User: A leucine sits among charged side chains on a helix of my target, a glutaredoxin from Chloroflexota. How does my nanobody meet it?

Target: MPAVSTPLPELILYARPGCHLCDEARGAIELVLADRRRRGLSVPTVVERDIEADPELHRRFLERIPVVELGTARLELATSVARLRRLLADVLDDVDAPAPV

Starting nanobody, numbered sequentially: QVQLQESGGGSVQPGGSLTLSCAASGYISSNRPMGWFRQAPGKENEGVAAIFLRNGTATYADSVKGRFTISRDNAKDTVYLRMNSLKPEDTAIYYCASFFVYHDPDAEDNYWGQGTQVTVSS

Modelled complex:
Amino acid sequence: MPAVSTPLPELILYARPGCHLCDEARGAIELVLADRRRRGLSVPTVVERDIEADPELHRRFLERIPVVELGTARLELATSVARLRRLLADVLDDVDAPAPV
Amino acid sequence: QVQLQESGGGSVQPGGSLTLSCAASGYISSNRPMGWFRQAPGKENEGVAAIFLRNGTATYADSVKGRFTISRDNAKDTVYLRMNSLKPEDTAIYYCASFFVYHDPDAEDNYWGQGTQVTVSS
């Protein structure tokens, strides 16, 4: 192990069953992750959250899904391959020093 | 060992159509997602379309939605990208890929083609 780094944040997809835009987001995420894997860039673990299983999430996100959250960054209506690629690059690539506080 | 070979690229005028094909020269499990990526001169790489095995869903970049159609012939391990209503902005090198990262981040085998040029100009 040449270096110890900060653990990657999870890529959280907020979605619900029967959501066509959420299917588009899942596909867009897969395209972005596959490209990053080919380039040798970091690839976060994807975790899905069903907003219908949590009333607070339902209230917050019903009109905004699919929502992608990565670290402190958020992208609503996250179906754009280009925007998702930029989100991951901004959060995961060229990160400032490990202790920016 | 799997190799992906694209074909069908070329030059067309705006409004024209092309169909790209991607054939595997080895075994690819029918449950692996496959898709297309492109890189235009001076622009960043972009995922264009993917087809997933779990529910057969196809996903498209916004810029090609309604104009491009991805399909898969699992019996031949071949993926097609039918491109209609082509615009100069679609000019790029198009890459076929077989990948399985979303559902198995530990998967080590992702396969990429060499690319085929698509040029849309008058």

Expert: All structures and outcomes here are computed rather than measured, so real binding may differ. The binder's Phe37, Ala50 and Phe99 surround that leucine, target Leu31. CDR2 lies against target Asp23, Glu24 and Gly27, while the CDR3 backbone hydrogen-bonds to target Glu30 and Arg37. This design is our first reference.

User: With Val101 to Arg and Pro105 to Tyr, does the binder attach better?

Expert: No, it is predicted to attach about as before, so the reference stays. Both CDR3 positions lose backbone hydrogen bonds, to target Glu30 and Arg37 respectively. New packing of binder Phe52 against target Arg26 may compensate.

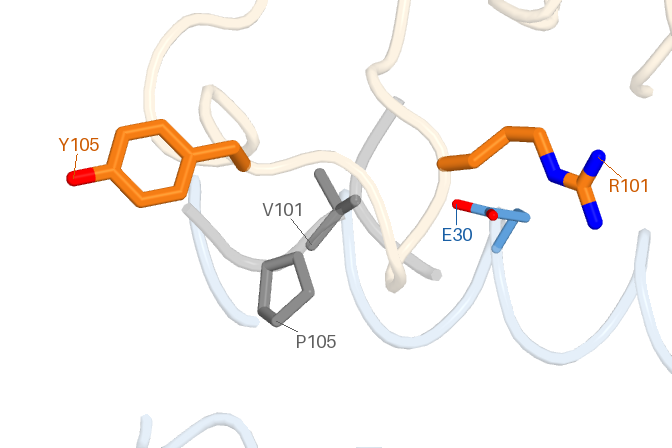
Val101 to Arg and Pro105 to Tyr near target Glu30, old binder overlaid on the new pose, with old side chains gray, new ones orange and target residues blue. Here and below, any dashes link polar atoms that lie close in one sampled model; some don't hold up in repeat predictions, and the text doesn't count them.

User: Do Phe52 to Leu and Phe100 to Ser improve binding?

Expert: Yes, predicted binding improves, and this variant becomes the reference. The contacts hardly explain it: CDR2 position 52 goes from no stable contact to grazing target Asp23, and CDR3 position 100 still only brushes target Glu30. Neither substitution can be credited alone.

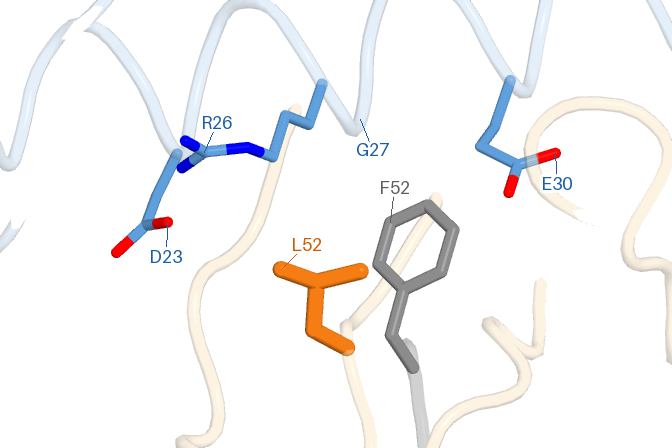
Phe52 to Leu near target Asp23, Arg26, Gly27 and Glu30.

User: I'm considering ordering Phe99 to Tyr. Does it bind better or worse?

Expert: Far worse, as modelled. Phe99 in CDR3 rests against target Glu30 and Ala34, whereas the variant has no reliable placement. The added hydroxyl may be hard to bury there.

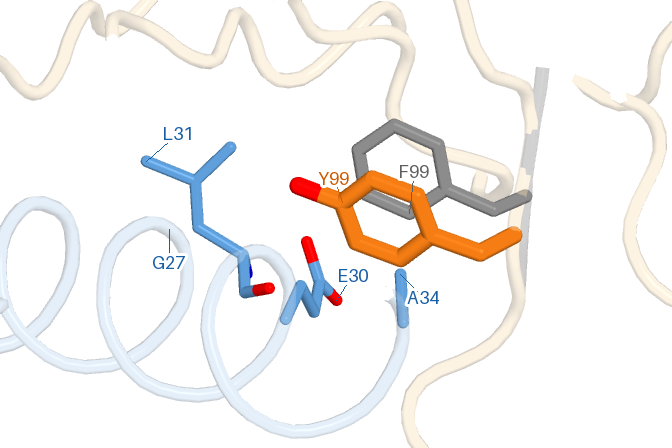
Phe99 to Tyr near target Glu30, Leu31 and Ala34.

User: After Asn110 to Asp, does it attach better?

Expert: Yes, it is expected to attach better, and Asp110 joins the reference. This CDR3 position goes from skimming target Arg37 to forming a salt bridge, plausibly because aspartate adds negative charge without bulk. Binder Val101 also shifts from target Ala34 to Glu30.

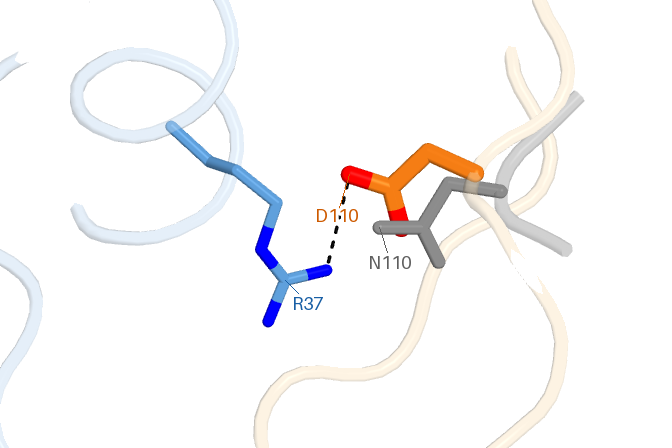
Asn110 to Asp beside target Arg37.

User: Does Asp110 to Ala improve binding?

Expert: No, it makes predicted binding much worse. Alanine loses the salt bridge and makes no lasting contact. Binder Glu44 and Leu52 gain packing on target Arg39 and Asp23, apparently too little to compensate.

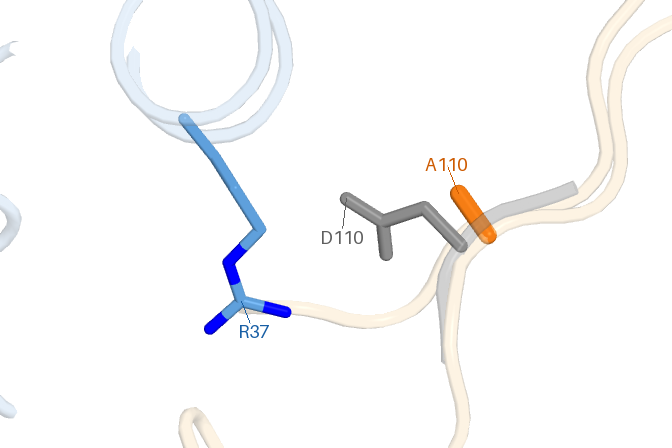
Asp110 to Ala beside target Arg37.

User: Is Phe99 to Gly better or worse than the reference?

Expert: Worse; computed binding drops sharply. Without the ring, packing against target Glu30 and Ala34 fades, probably leaving a hollow, although binder Arg54 gains a salt bridge to target Asp23.

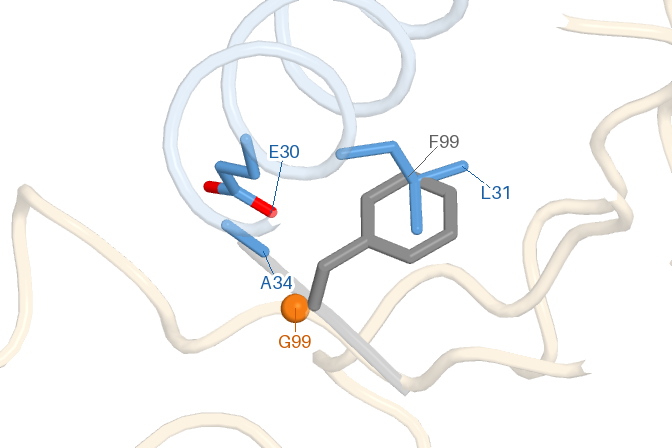
Phe99 to Gly near target Glu30, Leu31 and Ala34, old binder overlaid on the new pose.

User: With Asn55 to Asp and Asp110 to Thr, does it attach better?

Expert: No, it is predicted to attach far less well. Asn55 in CDR2 grazes target Asp23, so aspartate there brings like charges together. Thr110 offers target Arg37 a hydrogen bond instead of a salt bridge. Either change could hurt.

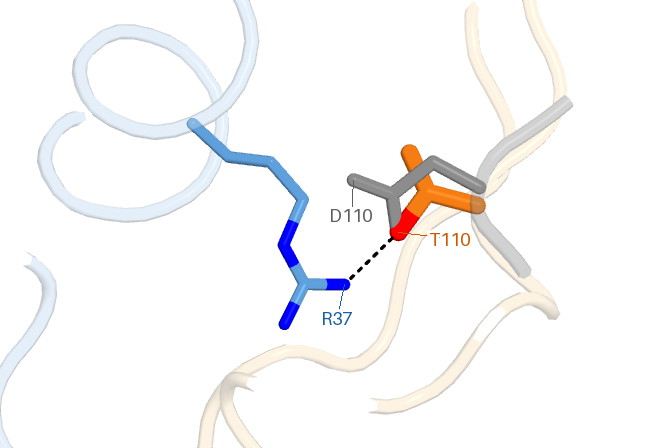
Asp110 to Thr beside target Arg37.

User: Does Phe99 to Pro improve binding?

Expert: No, modelled binding is much worse. Proline keeps the contacts with target Glu30 and Ala34 and adds Leu31, while binder Thr59 leaves target Gly27. Those contacts explain little; proline's constrained backbone may distort CDR3.

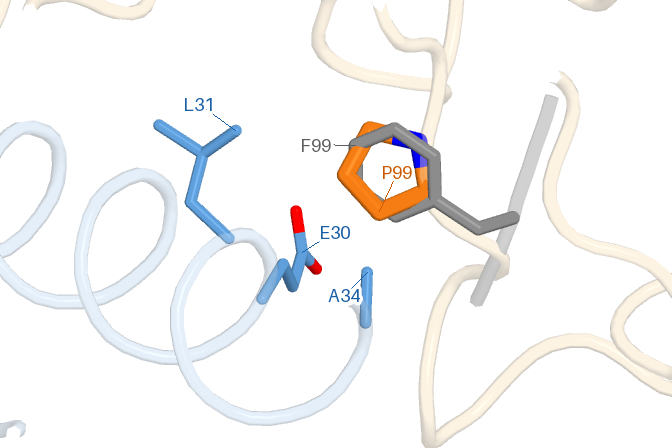
Phe99 to Pro near target Glu30, Leu31 and Ala34.

User: If I order Ser100 to Tyr with Asp110 to Tyr, is binding better or worse?

Expert: Worse; expected binding falls steeply. Tyr100 still brushes target Glu30 but no longer Arg37, and Tyr110 replaces the salt bridge with packing. The lost charge pair probably contributes, though this variant cannot separate the two substitutions.

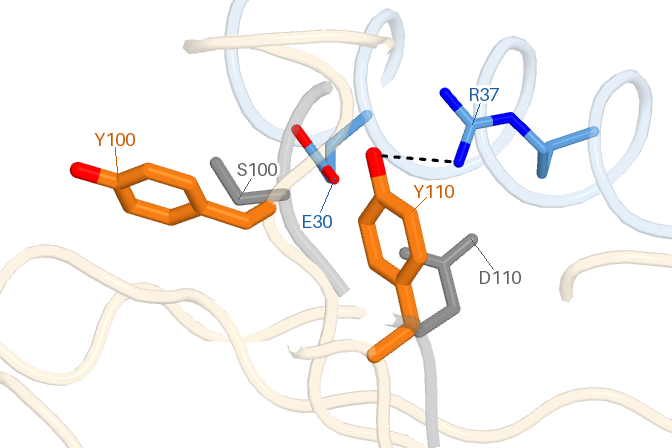
Ser100 to Tyr and Asp110 to Tyr near target Glu30 and Arg37.

User: After Tyr102 to Leu and Asp110 to Leu, does it attach better?

Expert: No, it is predicted to attach less well. Leu102 in CDR3 lies against target Arg26, Ile29, Glu30 and Val46 but loses tyrosine's hydrogen bond to target Glu48. Leu110 touches target Arg37 without pairing its charge. Either polar loss may matter.

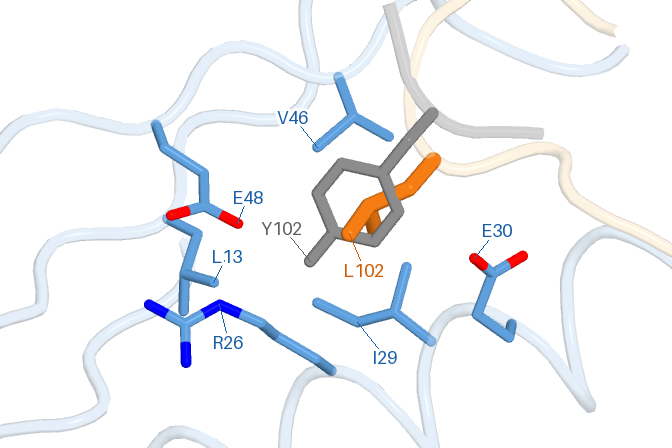
Tyr102 to Leu among target Arg26, Ile29, Glu30, Val46 and Glu48.

User: Does Phe99 to Asp improve binding?

Expert: No, computed binding is far worse. Aspartate only skims target Glu30, Ala34 and Arg37. It gives up the ring's packing, and the nearby glutamate may repel it.

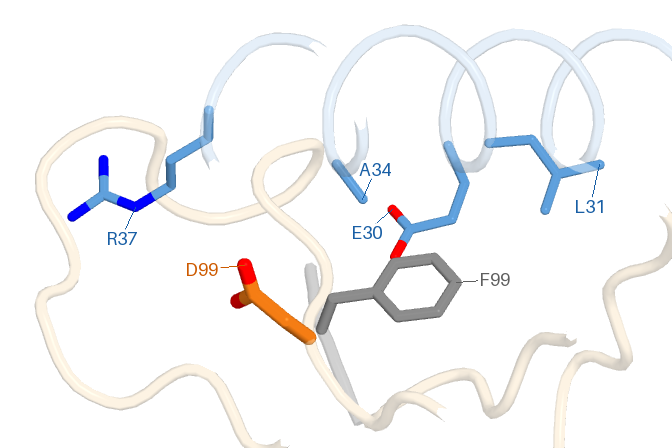
Phe99 to Asp near target Glu30, Leu31, Ala34 and Arg37.

User: Is Asp110 to Tyr alone better or worse?

Expert: Worse; predicted binding drops. The ring leans on target Ala34 and Arg37, seemingly a poor exchange for the salt bridge. The drop is smaller than with Tyr100 alongside, suggesting Tyr100 adds harm in that pair.

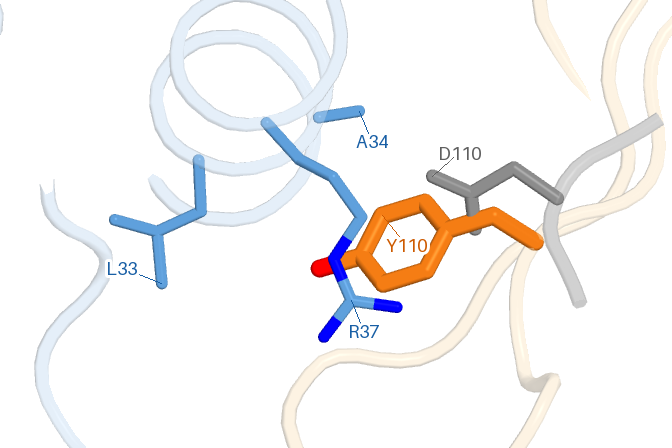
Asp110 to Tyr near target Leu33, Ala34 and Arg37.

User: With Phe99 to Pro and Ser100 to Tyr, does it attach better?

Expert: No, it is expected to attach far less well. The reference packs Phe99 against the target helix with Ser100 lightly touching, but this variant's placement is too uncertain to read. Pro99 alone already does great harm.

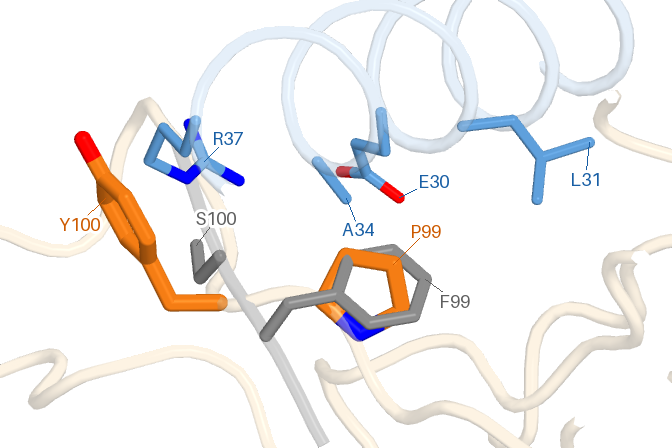
Phe99 to Pro and Ser100 to Tyr near target Glu30, Leu31, Ala34 and Arg37.

User: Does Asp110 to Leu alone improve binding?

Expert: No, it makes modelled binding much worse. Leucine cannot form the salt bridge to target Arg37, and no dependable arrangement emerges. Why it fares less badly alongside Leu102 is unclear.

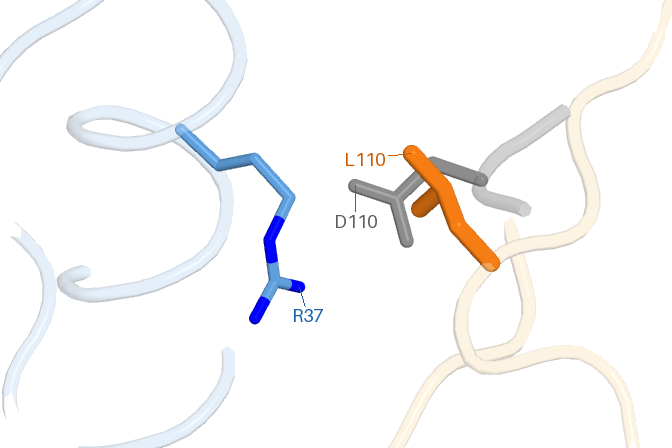
Asp110 to Leu beside target Arg37.

User: Would Thr59 to Lys bind better or worse?

Expert: Much worse, by prediction. Thr59 in CDR2 hydrogen-bonds to the backbone of target Glu24 and sits against target Gly27 and Ala28. Lysine may be too long for that close approach, though the variant's position is uncertain.

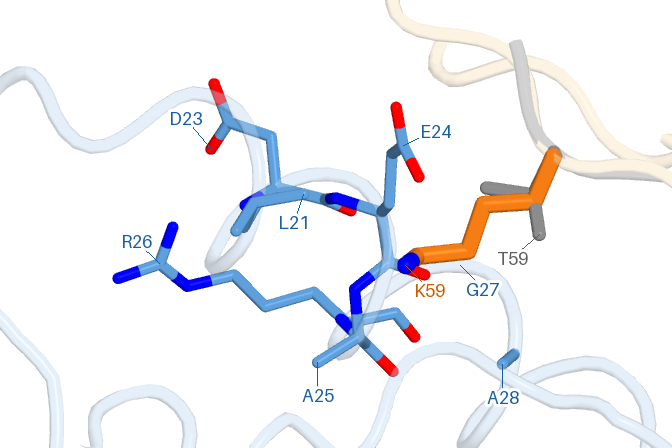
Thr59 to Lys near target Glu24, Gly27 and Ala28, the variant overlaid on the earlier pose.

User: After Leu52 to Trp, does it attach better?

Expert: No, it is predicted to attach less well. Tryptophan trades a faint touch on target Asp23 for packing against target Arg26, while binder Val101 moves from target Glu30 to Ala34. The bulk may nudge CDR3 aside.

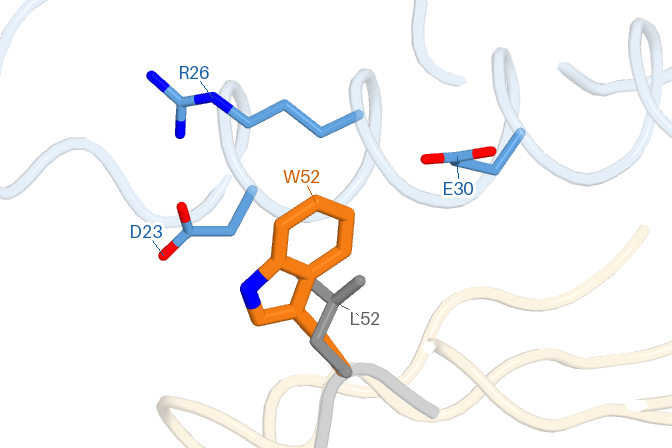
Leu52 to Trp near target Asp23, Arg26 and Glu30.

User: Do Thr57 to Asp and Phe99 to Ser improve binding?

Expert: No, computed binding is far worse, with no trustworthy placement. Thr57 in CDR2 rests on target Asp23, which could repel an aspartate, and serine lacks the ring that covers target Glu30 and Ala34. Their effects cannot be separated.

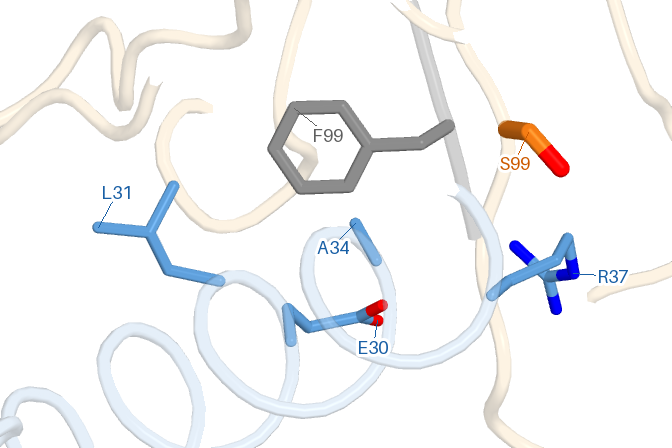
Phe99 to Ser near target Glu30, Leu31, Ala34 and Arg37.

User: I'm weighing an order of Thr57 to Arg. Better or worse?

Expert: Better; predicted binding improves, and Arg57 joins the reference. It keeps the packing on target Asp23 and adds a salt bridge to target Glu30, so a long, positive side chain seems to suit this acidic patch. Binder Glu44 and Phe99 also gain packing on target Arg39 and Leu31.

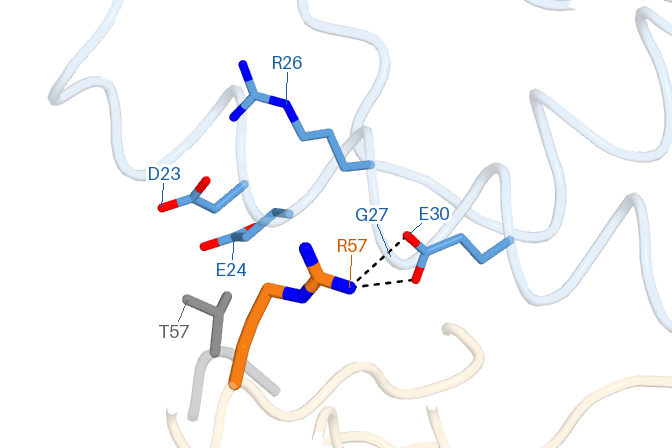
Thr57 to Arg near target Asp23, Glu24 and Glu30.

User: Which design is best overall?

Expert: The one carrying Leu52, Arg57, Ser100 and Asp110. It is predicted to bind far better than the start, with a confidently modelled interface.

Final nanobody: QVQLQESGGGSVQPGGSLTLSCAASGYISSNRPMGWFRQAPGKENEGVAAILLRNGRATYADSVKGRFTISRDNAKDTVYLRMNSLKPEDTAIYYCASFSVYHDPDAEDDYWGQGTQVTVSS

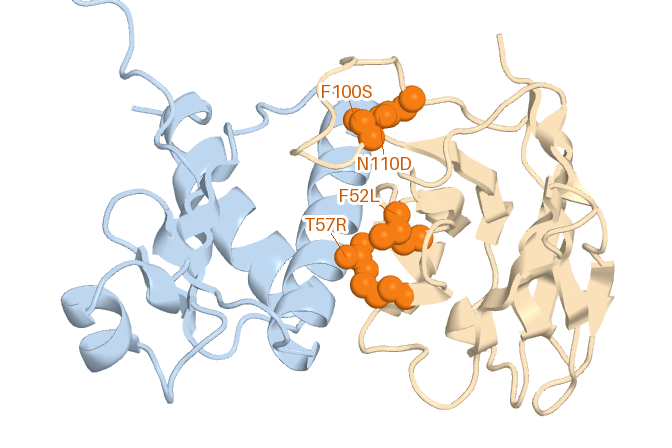
The final complex, target pale blue and binder pale orange, with side chains that differ from the start as orange spheres.

User: What does this target want from a binder?

Expert: The predictions favor a hydrophobic center flanked by complementary charges. Binder Phe99 covers target Leu31 and Ala34 alongside framework Phe37, Asp110 pairs with target Arg37, and Arg57 with target Glu30. Compact Thr59 fits against the helix, and Tyr102 hydrogen-bonds to target Glu48. Leu52 and Ser100 are favored as a pair. Framework Glu44 and Asp62, never varied, add polar contacts with target Arg39, Arg85 and Ser80.

The predictions argue against replacing Phe99, even with tyrosine, removing the charge at 110, or placing lysine at 59 or tryptophan at 52.